The target is an Immunity protein 63 domain-containing protein from Bacteroidota.

Target sequence: MIDSEDYKNYVDKTFQFLRTEFSMELGKQNFNGNVFYDIEYKDKDKIISMSLETIENYFQVIIFKLVKGKMPDYDDKAKTLHLSNLSNKIFKTLTKQDFKENKIYFQSIEAKNKTERMILKSAMDLRLCLRNYSFKDETEKKLPWKFWK

Starting minibinder sequence: SRELKREFRRLFRDYERYSRKFERLKDEAEEEPGPGALRKAESALQKAEKAIEDGEEAAKRFDEDDAKLIKEILKALQDVAEEIEELVEELAQ

Computed backbone of the complex, before any changes:
């Protein structure tokens, strides 16, 4: 089982692009008795949660839309977007070159175990999605979130 | 088994729901304590307790070895319910 300090350090390293390319800042961190590790990055409009369930080793990335700075309920389908749903739509529009350039961006980051490989893969997927995701009206109509300000 | 993993993931989603709900309730109660915050915390506690009862019933459908996985996530959910209950008690003062 990865401990919370190792998780925090690896997520900070692999998701650094949220800070450096997307102007997000570190938000809340919660390590609930070593069962659930959650690290959030935020900006004015959204929170992105990187969480690990440690019993079955399940990593997920969820994007929460903020309305007036307020966090939505976890179950609010209109204001939550799971990375797998986003990537399924975005990746269809990408070229081989897009994937290659993204892989080069992460080439210096090693994944030494199964947990780190899951985290790194999700970071690579998220960066691809965010770099190729349009917040214009047409893109918002194609995603669960109808409108971004 | 596939059924065991499906039940575990369902219970983990319950756990995640109430863990995140607790954090939001805690923040909101610190900013604006009162009857509204108390009602929200009480409602979350009742729902978390129902999810625990449903999970305990689900655990009966598996043999002892498989049920251990379900019981681990149930313990985590019970810990969250205890935190919500402590918040309820604090707000009721």
């Amino acid at each position: 089982m990865i401990d919370s300090e190792d998780y925090k350090n690896y997520v900070d390293k692999t998701f650094q692009f949220l800070r450096t390319e997307f102007s997000m800042e570190l938000g809340k961190q919660n390590f609930n008795g070593n069962v659930f590790y959650d690290i959030e990055y935020k900006d004015k409009d959204k929170i992105i949660s990187m969480s690990l369930e440690t019993i079955e080793n399940y990593f997920q990335v969820i994007i929460f839309k903020l309305v007036k700075g307020k966090m939505p309920d976890y179950d609010d389908k209109a204001k939550t977007l799971h990375l797998s749903n986003l990537s399924n739509k975005i990746f269809k529009t990408l070229t081989k070159q897009d994937f290659k350039e993204n892989k080069i961006y992460f080439q210096s980051i090693e994944a030494k175990n199964k947990t780190e490989r899951m985290i790194l893969k999700s970071a690579m997927d998220l960066r691809l999605c965010l770099r190729n995701y349009s917040f214009k009206d047409e893109t918002e109509k194609k995603l669960p979130w109808k409108f971004w300000k | 088994s596939r059924e065991l993993k499906r039940e575990f993931r369902r219970l983990f989603r319950d756990y995640e729901r109430y863990s995140r709900k607790f954090e939001r309730l805690k923040d909101e109660a610190e900013e604006e304590p009162g009857p509204g915050a108390l009602r929200k915390a009480e409602s979350a506690l009742q729902k978390a307790e129902k999810a625990i009862e449903d999970g305990e019933e689900a655990a009966k459908r598996f043999d002892e070895d498989d049920a251990k996985l379900i019981k681990e996530i149930l313990k985590a959910l019970q810990d969250v319910a205890e935190e919500i209950e402590e918040l309820v008690e604090e707000l009721a003062q």

All structures and binding changes described here are computed predictions, not measurements.

What happens with D27E, which lengthens an aspartate on the binder's first helix that forms a salt bridge with target K28?

Result: Predicted affinity decreases, so the starting sequence remains the working design. E27 cannot be placed reliably in the model, which leaves the cause unclear even though the charge is preserved.

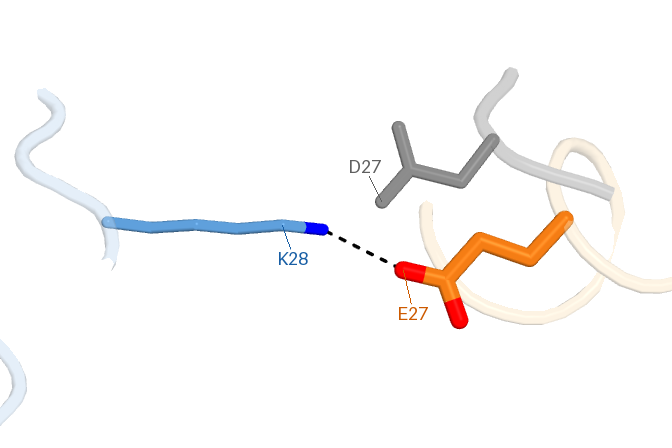
D27E is shown beside target K28, with the old side chain in gray, the new one in orange and the target in blue. Each close-up shows one of several predicted models, with close polar atoms joined by dashes; the discussion ignores those that don't recur across predictions.

Binder R20, also on helix 1, forms salt bridges with target D38 and E40, hydrogen-bonds to S49 and rests against F64 and Y74. How does R20K fare?

Result: Predicted affinity increases greatly, and R20K enters the working design. Lysine keeps the polar interactions and the contact with target F64, while trading Y74 for M71. Binder F12 gains packing against target S51 and Y58, and binder E16 gains a hydrogen bond to S51, though some packing is lost elsewhere. The shorter side chain may let the helix settle more snugly while still pairing with the target's acids.

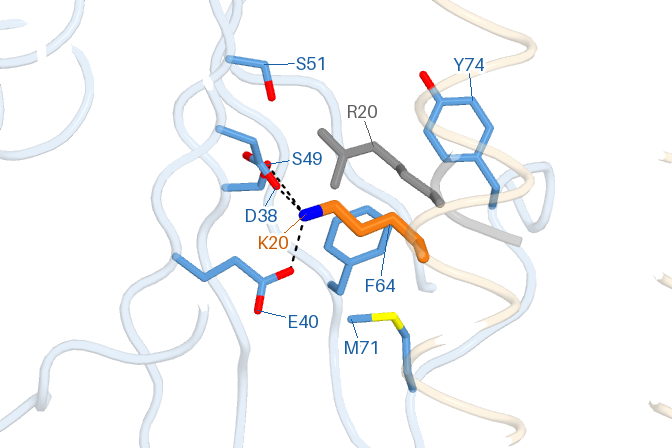
R20K is shown with target D38, E40, S49, F64, M71 and Y74.

What does K20H do, putting an imidazole ring in place of the lysine that pairs with target D38 and E40?

Result: The substitution is computed to be unfavorable, and K20 stays. Histidine still touches target F64 and M71 but loses the salt bridges and the hydrogen bond to S49. Short and mostly uncharged, it probably suits this acidic site poorly, and a new salt bridge between binder E23 and target K28 does not appear to compensate.

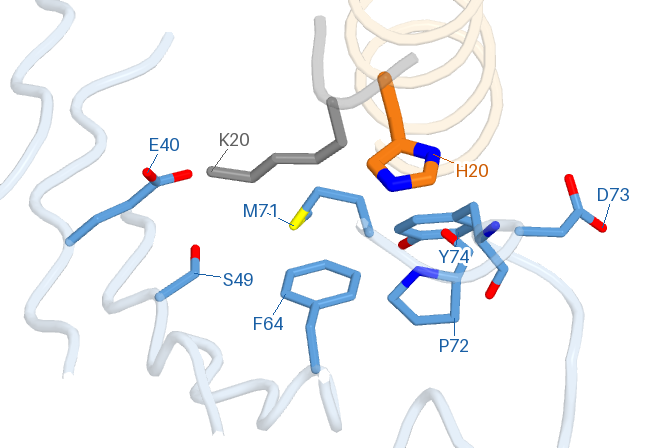
K20H is shown with target E40, S49, F64 and M71.

Binder F8, early in helix 1, lies against target I55 and E56. What follows from F8L?

Result: Predicted affinity is about the same, and the substitution is not kept. Leucine touches only target E56, and the distant salt bridge from binder E31 to target K70 also disappears. An aromatic ring seems unnecessary at position 8.

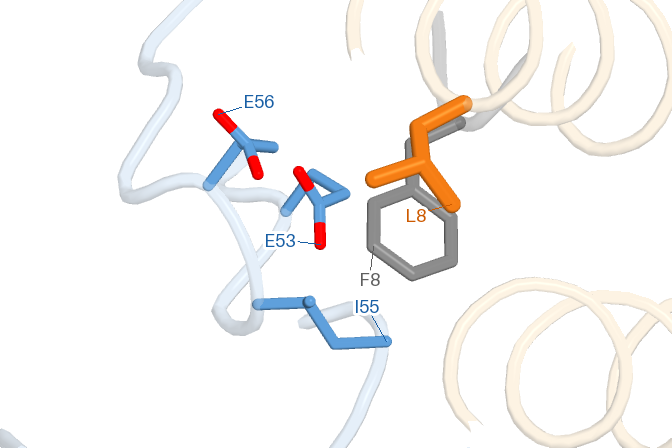
F8L is shown with target E53, I55 and E56.

On helix 1, binder Y15 hydrogen-bonds to target N30 and contacts N32 and F36. What is the effect of Y15F, which removes its hydroxyl?

Result: This is expected to hurt considerably, so tyrosine is retained. Phenylalanine contacts only target F36. Binder F12 also loses target S51 and Y58, while packing contacts seen in the starting design return. The hydroxyl may help set how the helix lies on the target, beyond supplying a hydrogen bond.

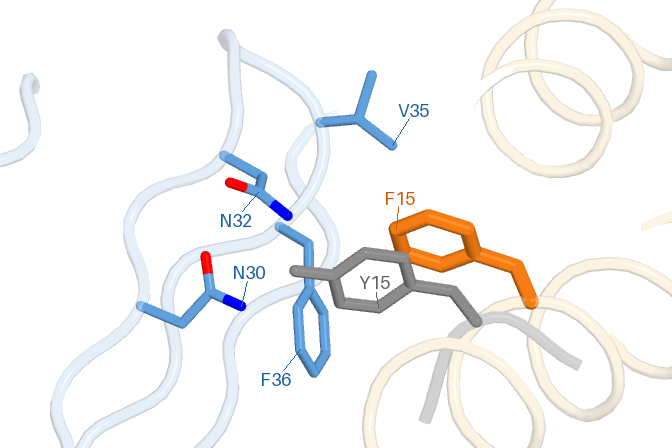
Y15F is shown with target N30, N32, V35 and F36.

Near the end of helix 1, binder E31 forms a salt bridge with K70 in a target loop. How does the neutral amide of E31Q compare?

Result: Predicted affinity decreases sharply, and E31 stays. Glutamine makes no lasting contact with the target, and binder F12, Y15 and L69 each lose some packing. The charge may help anchor this end of the helix. However, the F8L variant loses the same bridge with little consequence, so the bridge alone may not explain the drop.

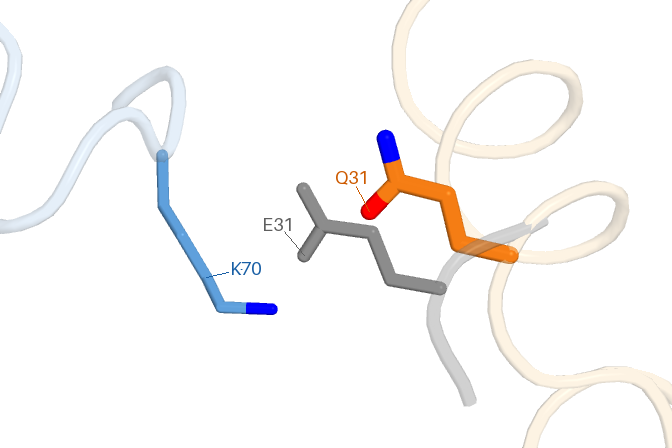
E31Q is shown beside target K70.

What about E16S, which shortens and neutralizes a helix 1 glutamate that hydrogen-bonds to target S51, Q60 and Y74?

Result: The substitution is computed to be roughly neutral, and the working design keeps E16. Serine retains the hydrogen bond to target Q60 and still lies against Y74. The full network appears dispensable, perhaps because its benefit is offset by the cost of taking a carboxylate out of water.

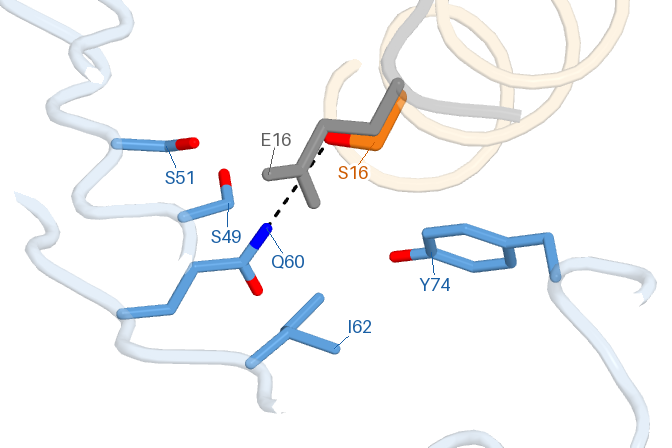
E16S is shown with target S49, S51, Q60, I62 and Y74.

The neighboring binder residue, R17, leans on target Y74 and pairs with D75. What does R17H bring?

Result: A large decrease in predicted affinity leaves R17 in place. The histidine's position is uncertain, so its contacts cannot be described. A plausible explanation is that it lacks the reach and dependable positive charge needed to pair with target D75.

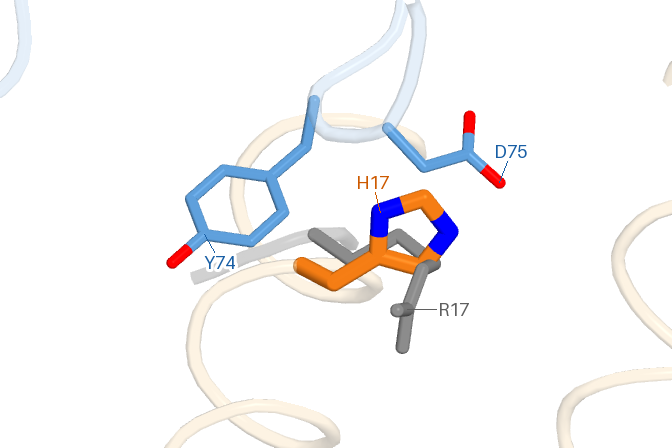
R17H is shown with target Y74 and D75.

On helix 3, binder E72 only grazes target V35 and I55. What happens when E72Q removes its charge?

Result: The change is expected to hurt and is set aside. Glutamine makes fuller contact with target I55, which might seem useful beside a hydrophobic surface. The contacts do not explain this outcome.

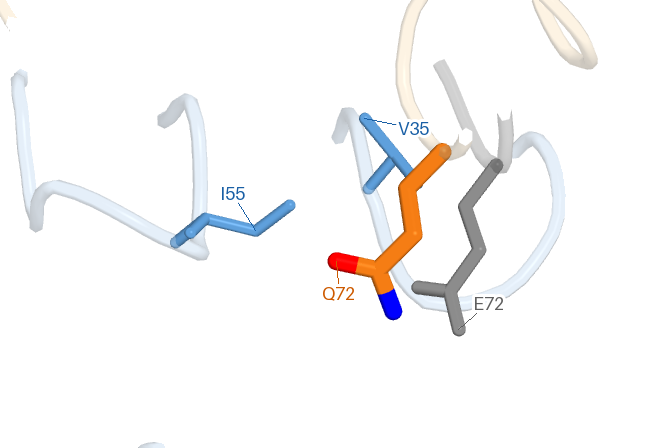
E72Q is shown with target V35 and I55.

Binder R24, on helix 1, lies against target M71 and hydrogen-bonds to its backbone. How does the charge reversal R24E turn out?

Result: It is computed to be strongly unfavorable, and R24 remains. The model gives no reliable placement for the glutamate. A carboxylate cannot donate a hydrogen bond to a backbone carbonyl, and it may also be repelled by target D73, the partner of R24 in the starting design.

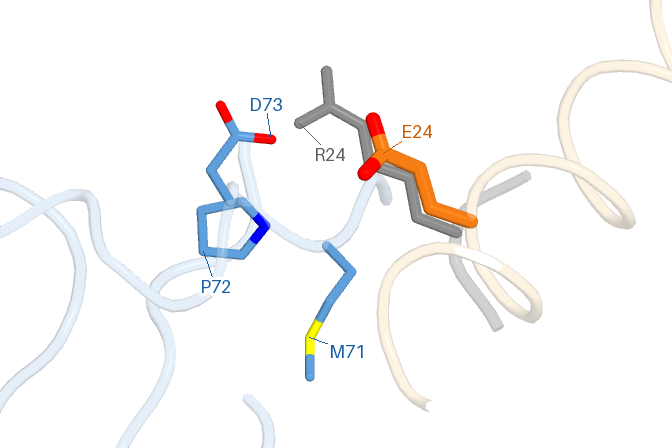
R24E is shown with target M71, P72 and D73.

What comes of D79E, which extends a helix 3 aspartate that just brushes target N32?

Result: Predicted affinity hardly moves, so D79 stays. The longer glutamate forms a hydrogen bond to target N32, while binder D27 loses its salt bridge with target K28. These changes may cancel, or neither may contribute much.

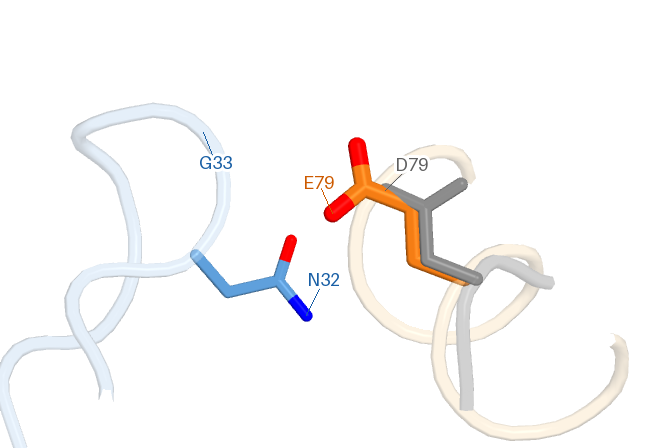
D79E is shown with target N32 and G33.

Binder I73, on helix 3, sits against the hydrophobic target residues F36 and I55. What does trimming it to a methyl group with I73A do?

Result: Predicted affinity increases, and I73A joins R20K in the working design. Alanine keeps contact with target F36 but not I55. Binder F8 now reaches target E53, and binder F12 reaches target L52, although binder K20 and D27 lose their respective links to target S49 and K28. Less bulk on helix 3 may allow helix 1 to fit more closely against the target's strands.

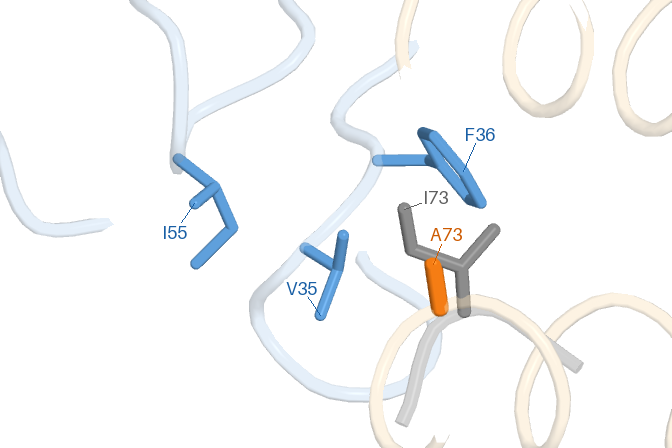
I73A is shown with target V35, F36 and I55.

Next to the new alanine, binder E72 still only skims target V35 and I55. How does E72A fare?

Result: It is expected to make little difference and is not adopted. Alanine has only a faint contact with target V35, and the backbone hydrogen bond between binder A76 and target N32 is lost. In this background the charge at position 72 seems unnecessary, so charge loss is a doubtful explanation for the E72Q outcome.

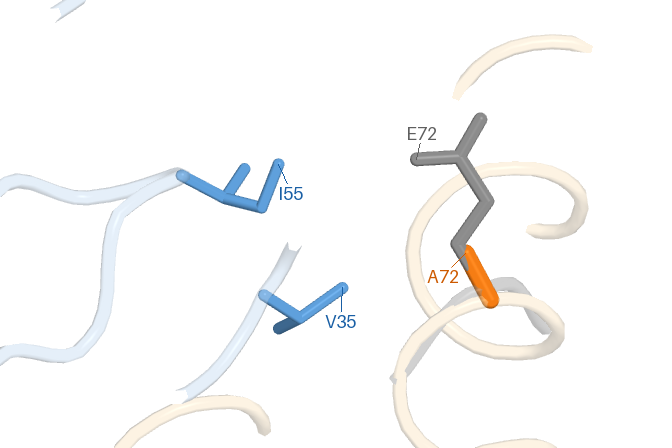
E72A is shown with target V35 and I55.

Binder E16 now hydrogen-bonds to target S51, touches Y74 and sits near the similarly charged D38. What follows from shortening it with E16D?

Result: Predicted affinity is essentially unchanged, and E16 is kept. Aspartate hydrogen-bonds to target Q60 and Y74 instead and remains close to D38. Binder K20 and R24 pick up contacts, while binder A76 loses its backbone hydrogen bond. Together with E16S, this suggests that position 16 accepts several polar arrangements about equally.

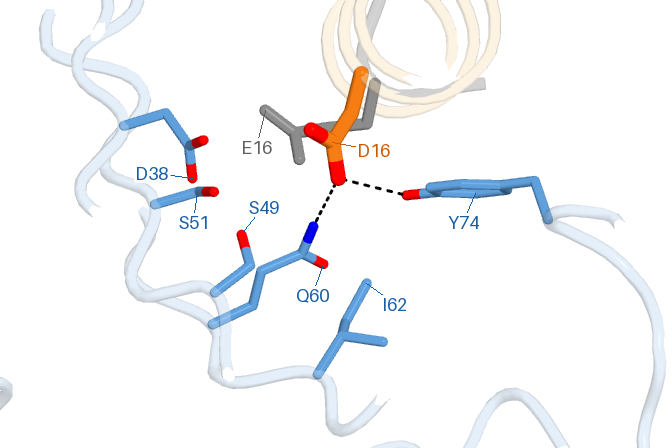
E16D is shown with target D38, S51, Q60 and Y74.

What is the effect of L69F, which places an aromatic ring where a helix 3 leucine meets target I55?

Result: The substitution is computed to be unfavorable, so L69 stays. Phenylalanine meets the same target residue without gaining another partner, and binder A76 loses its backbone hydrogen bond to target N32. Neutral variants lose that bond too, so the contacts offer no clear cause, though the larger ring may fit less comfortably.

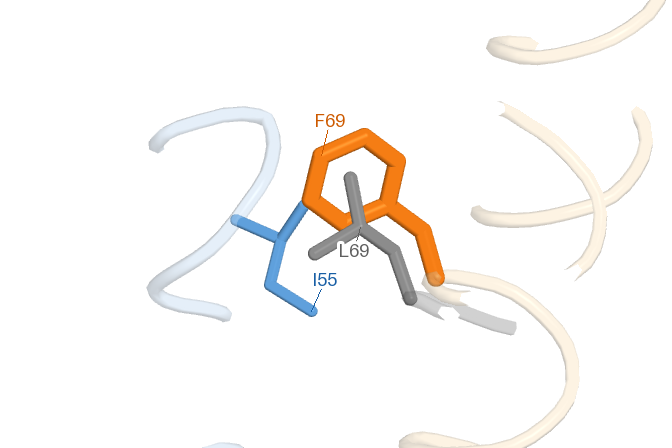
L69F is shown beside target I55.

Binder R9, on helix 1, rests on the ring of target Y58. What happens with R9F?

Result: Predicted affinity decreases, and the working design retains R9. Phenylalanine also contacts target Y58. Binder Y15 and A76 lose their hydrogen bonds to target N30 and N32, while binder K20 regains its bond to target S49. A flexible, positively charged side chain may suit this tyrosine better than a rigid ring does.

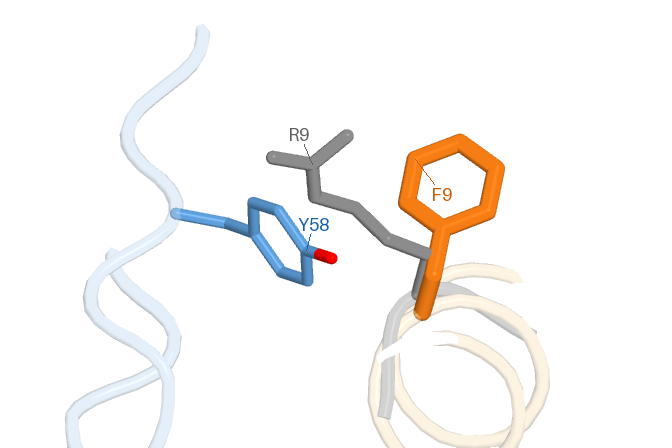
R9F is shown beside target Y58.

A turn farther along helix 1, binder R13 makes only glancing contact with target Y74. What does reversing its charge with R13E do?

Result: The variant is computed to be about level with the working design and is not carried forward. Glutamate stays at the fringe of target Y74, and binder A76 again loses its backbone hydrogen bond. Position 13 is probably too peripheral for its charge to matter much.

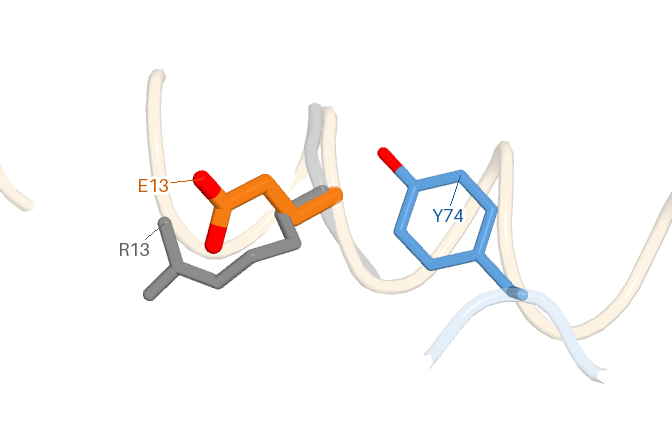
R13E is shown beside target Y74.

With I73A present, binder F8 contacts target E53, I55 and E56. How does the small, branched side chain of F8V compare?

Result: This substitution is expected to help and enters the working design. Valine keeps contact with target E53, I55 and E56, although binder A76 loses its backbone hydrogen bond. It may fit this surface with less crowding, but the contacts alone do not explain the gain. The neutral F8L variant lacks I73A, so leucine and valine are not directly compared.

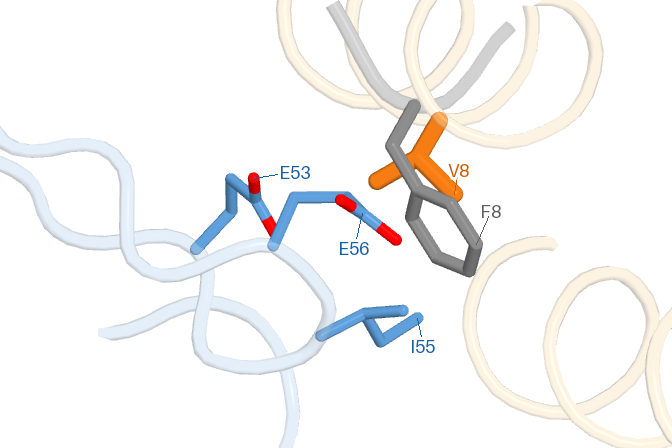
F8V is shown with target E53, I55 and E56.

The best design overall is F8V+R20K+I73A, with a confidently modelled interface and a large increase in predicted affinity over the start.

Final sequence: SRELKREVRRLFRDYERYSKKFERLKDEAEEEPGPGALRKAESALQKAEKAIEDGEEAAKRFDEDDAKLIKEALKALQDVAEEIEELVEELAQ

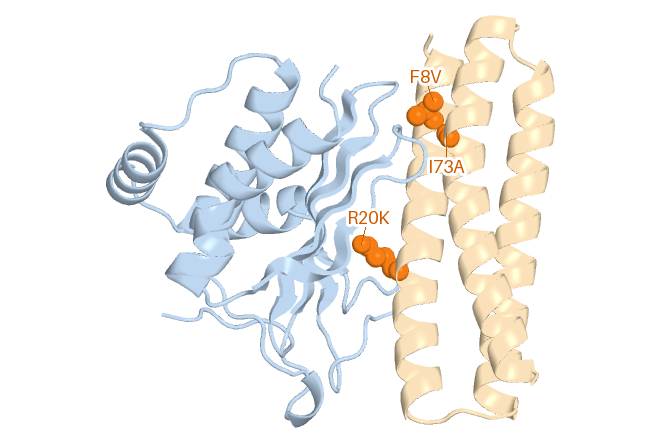
The final complex is shown with the target in pale blue, the binder in pale orange and the side chains of F8V+R20K+I73A as orange spheres.

Against this target, the predictions favor a helix laid across the strands and the adjoining loop, combining aromatic packing with well-placed charges. Binder F12, whose role is inferred from contacts alone, nestles among target F36, S51, L52, E53, Y58 and Q60. Beside it, position 15 meets target F36 and strongly prefers tyrosine to phenylalanine, although its hydrogen bond to target N30 is absent from the final model. At binder position 20, lysine is favored over arginine and histidine for pairing with target D38 and E40. Along the loop, the predictions favor binder R17 for target D75, binder R24 for the backbone of target M71, and binder E31 for target K70.

Around target F36 and I55, modest nonpolar side chains are favored: valine at binder position 8, leucine at 69 and alanine at 73. Binder positions 13, 16 and 79 tolerate the polar alternatives tried. The predictions argue against removing or reversing the charges at binder positions 17, 20, 24 and 31, against phenylalanine at 9, 15 or 69, and against the seemingly mild D27E and E72Q.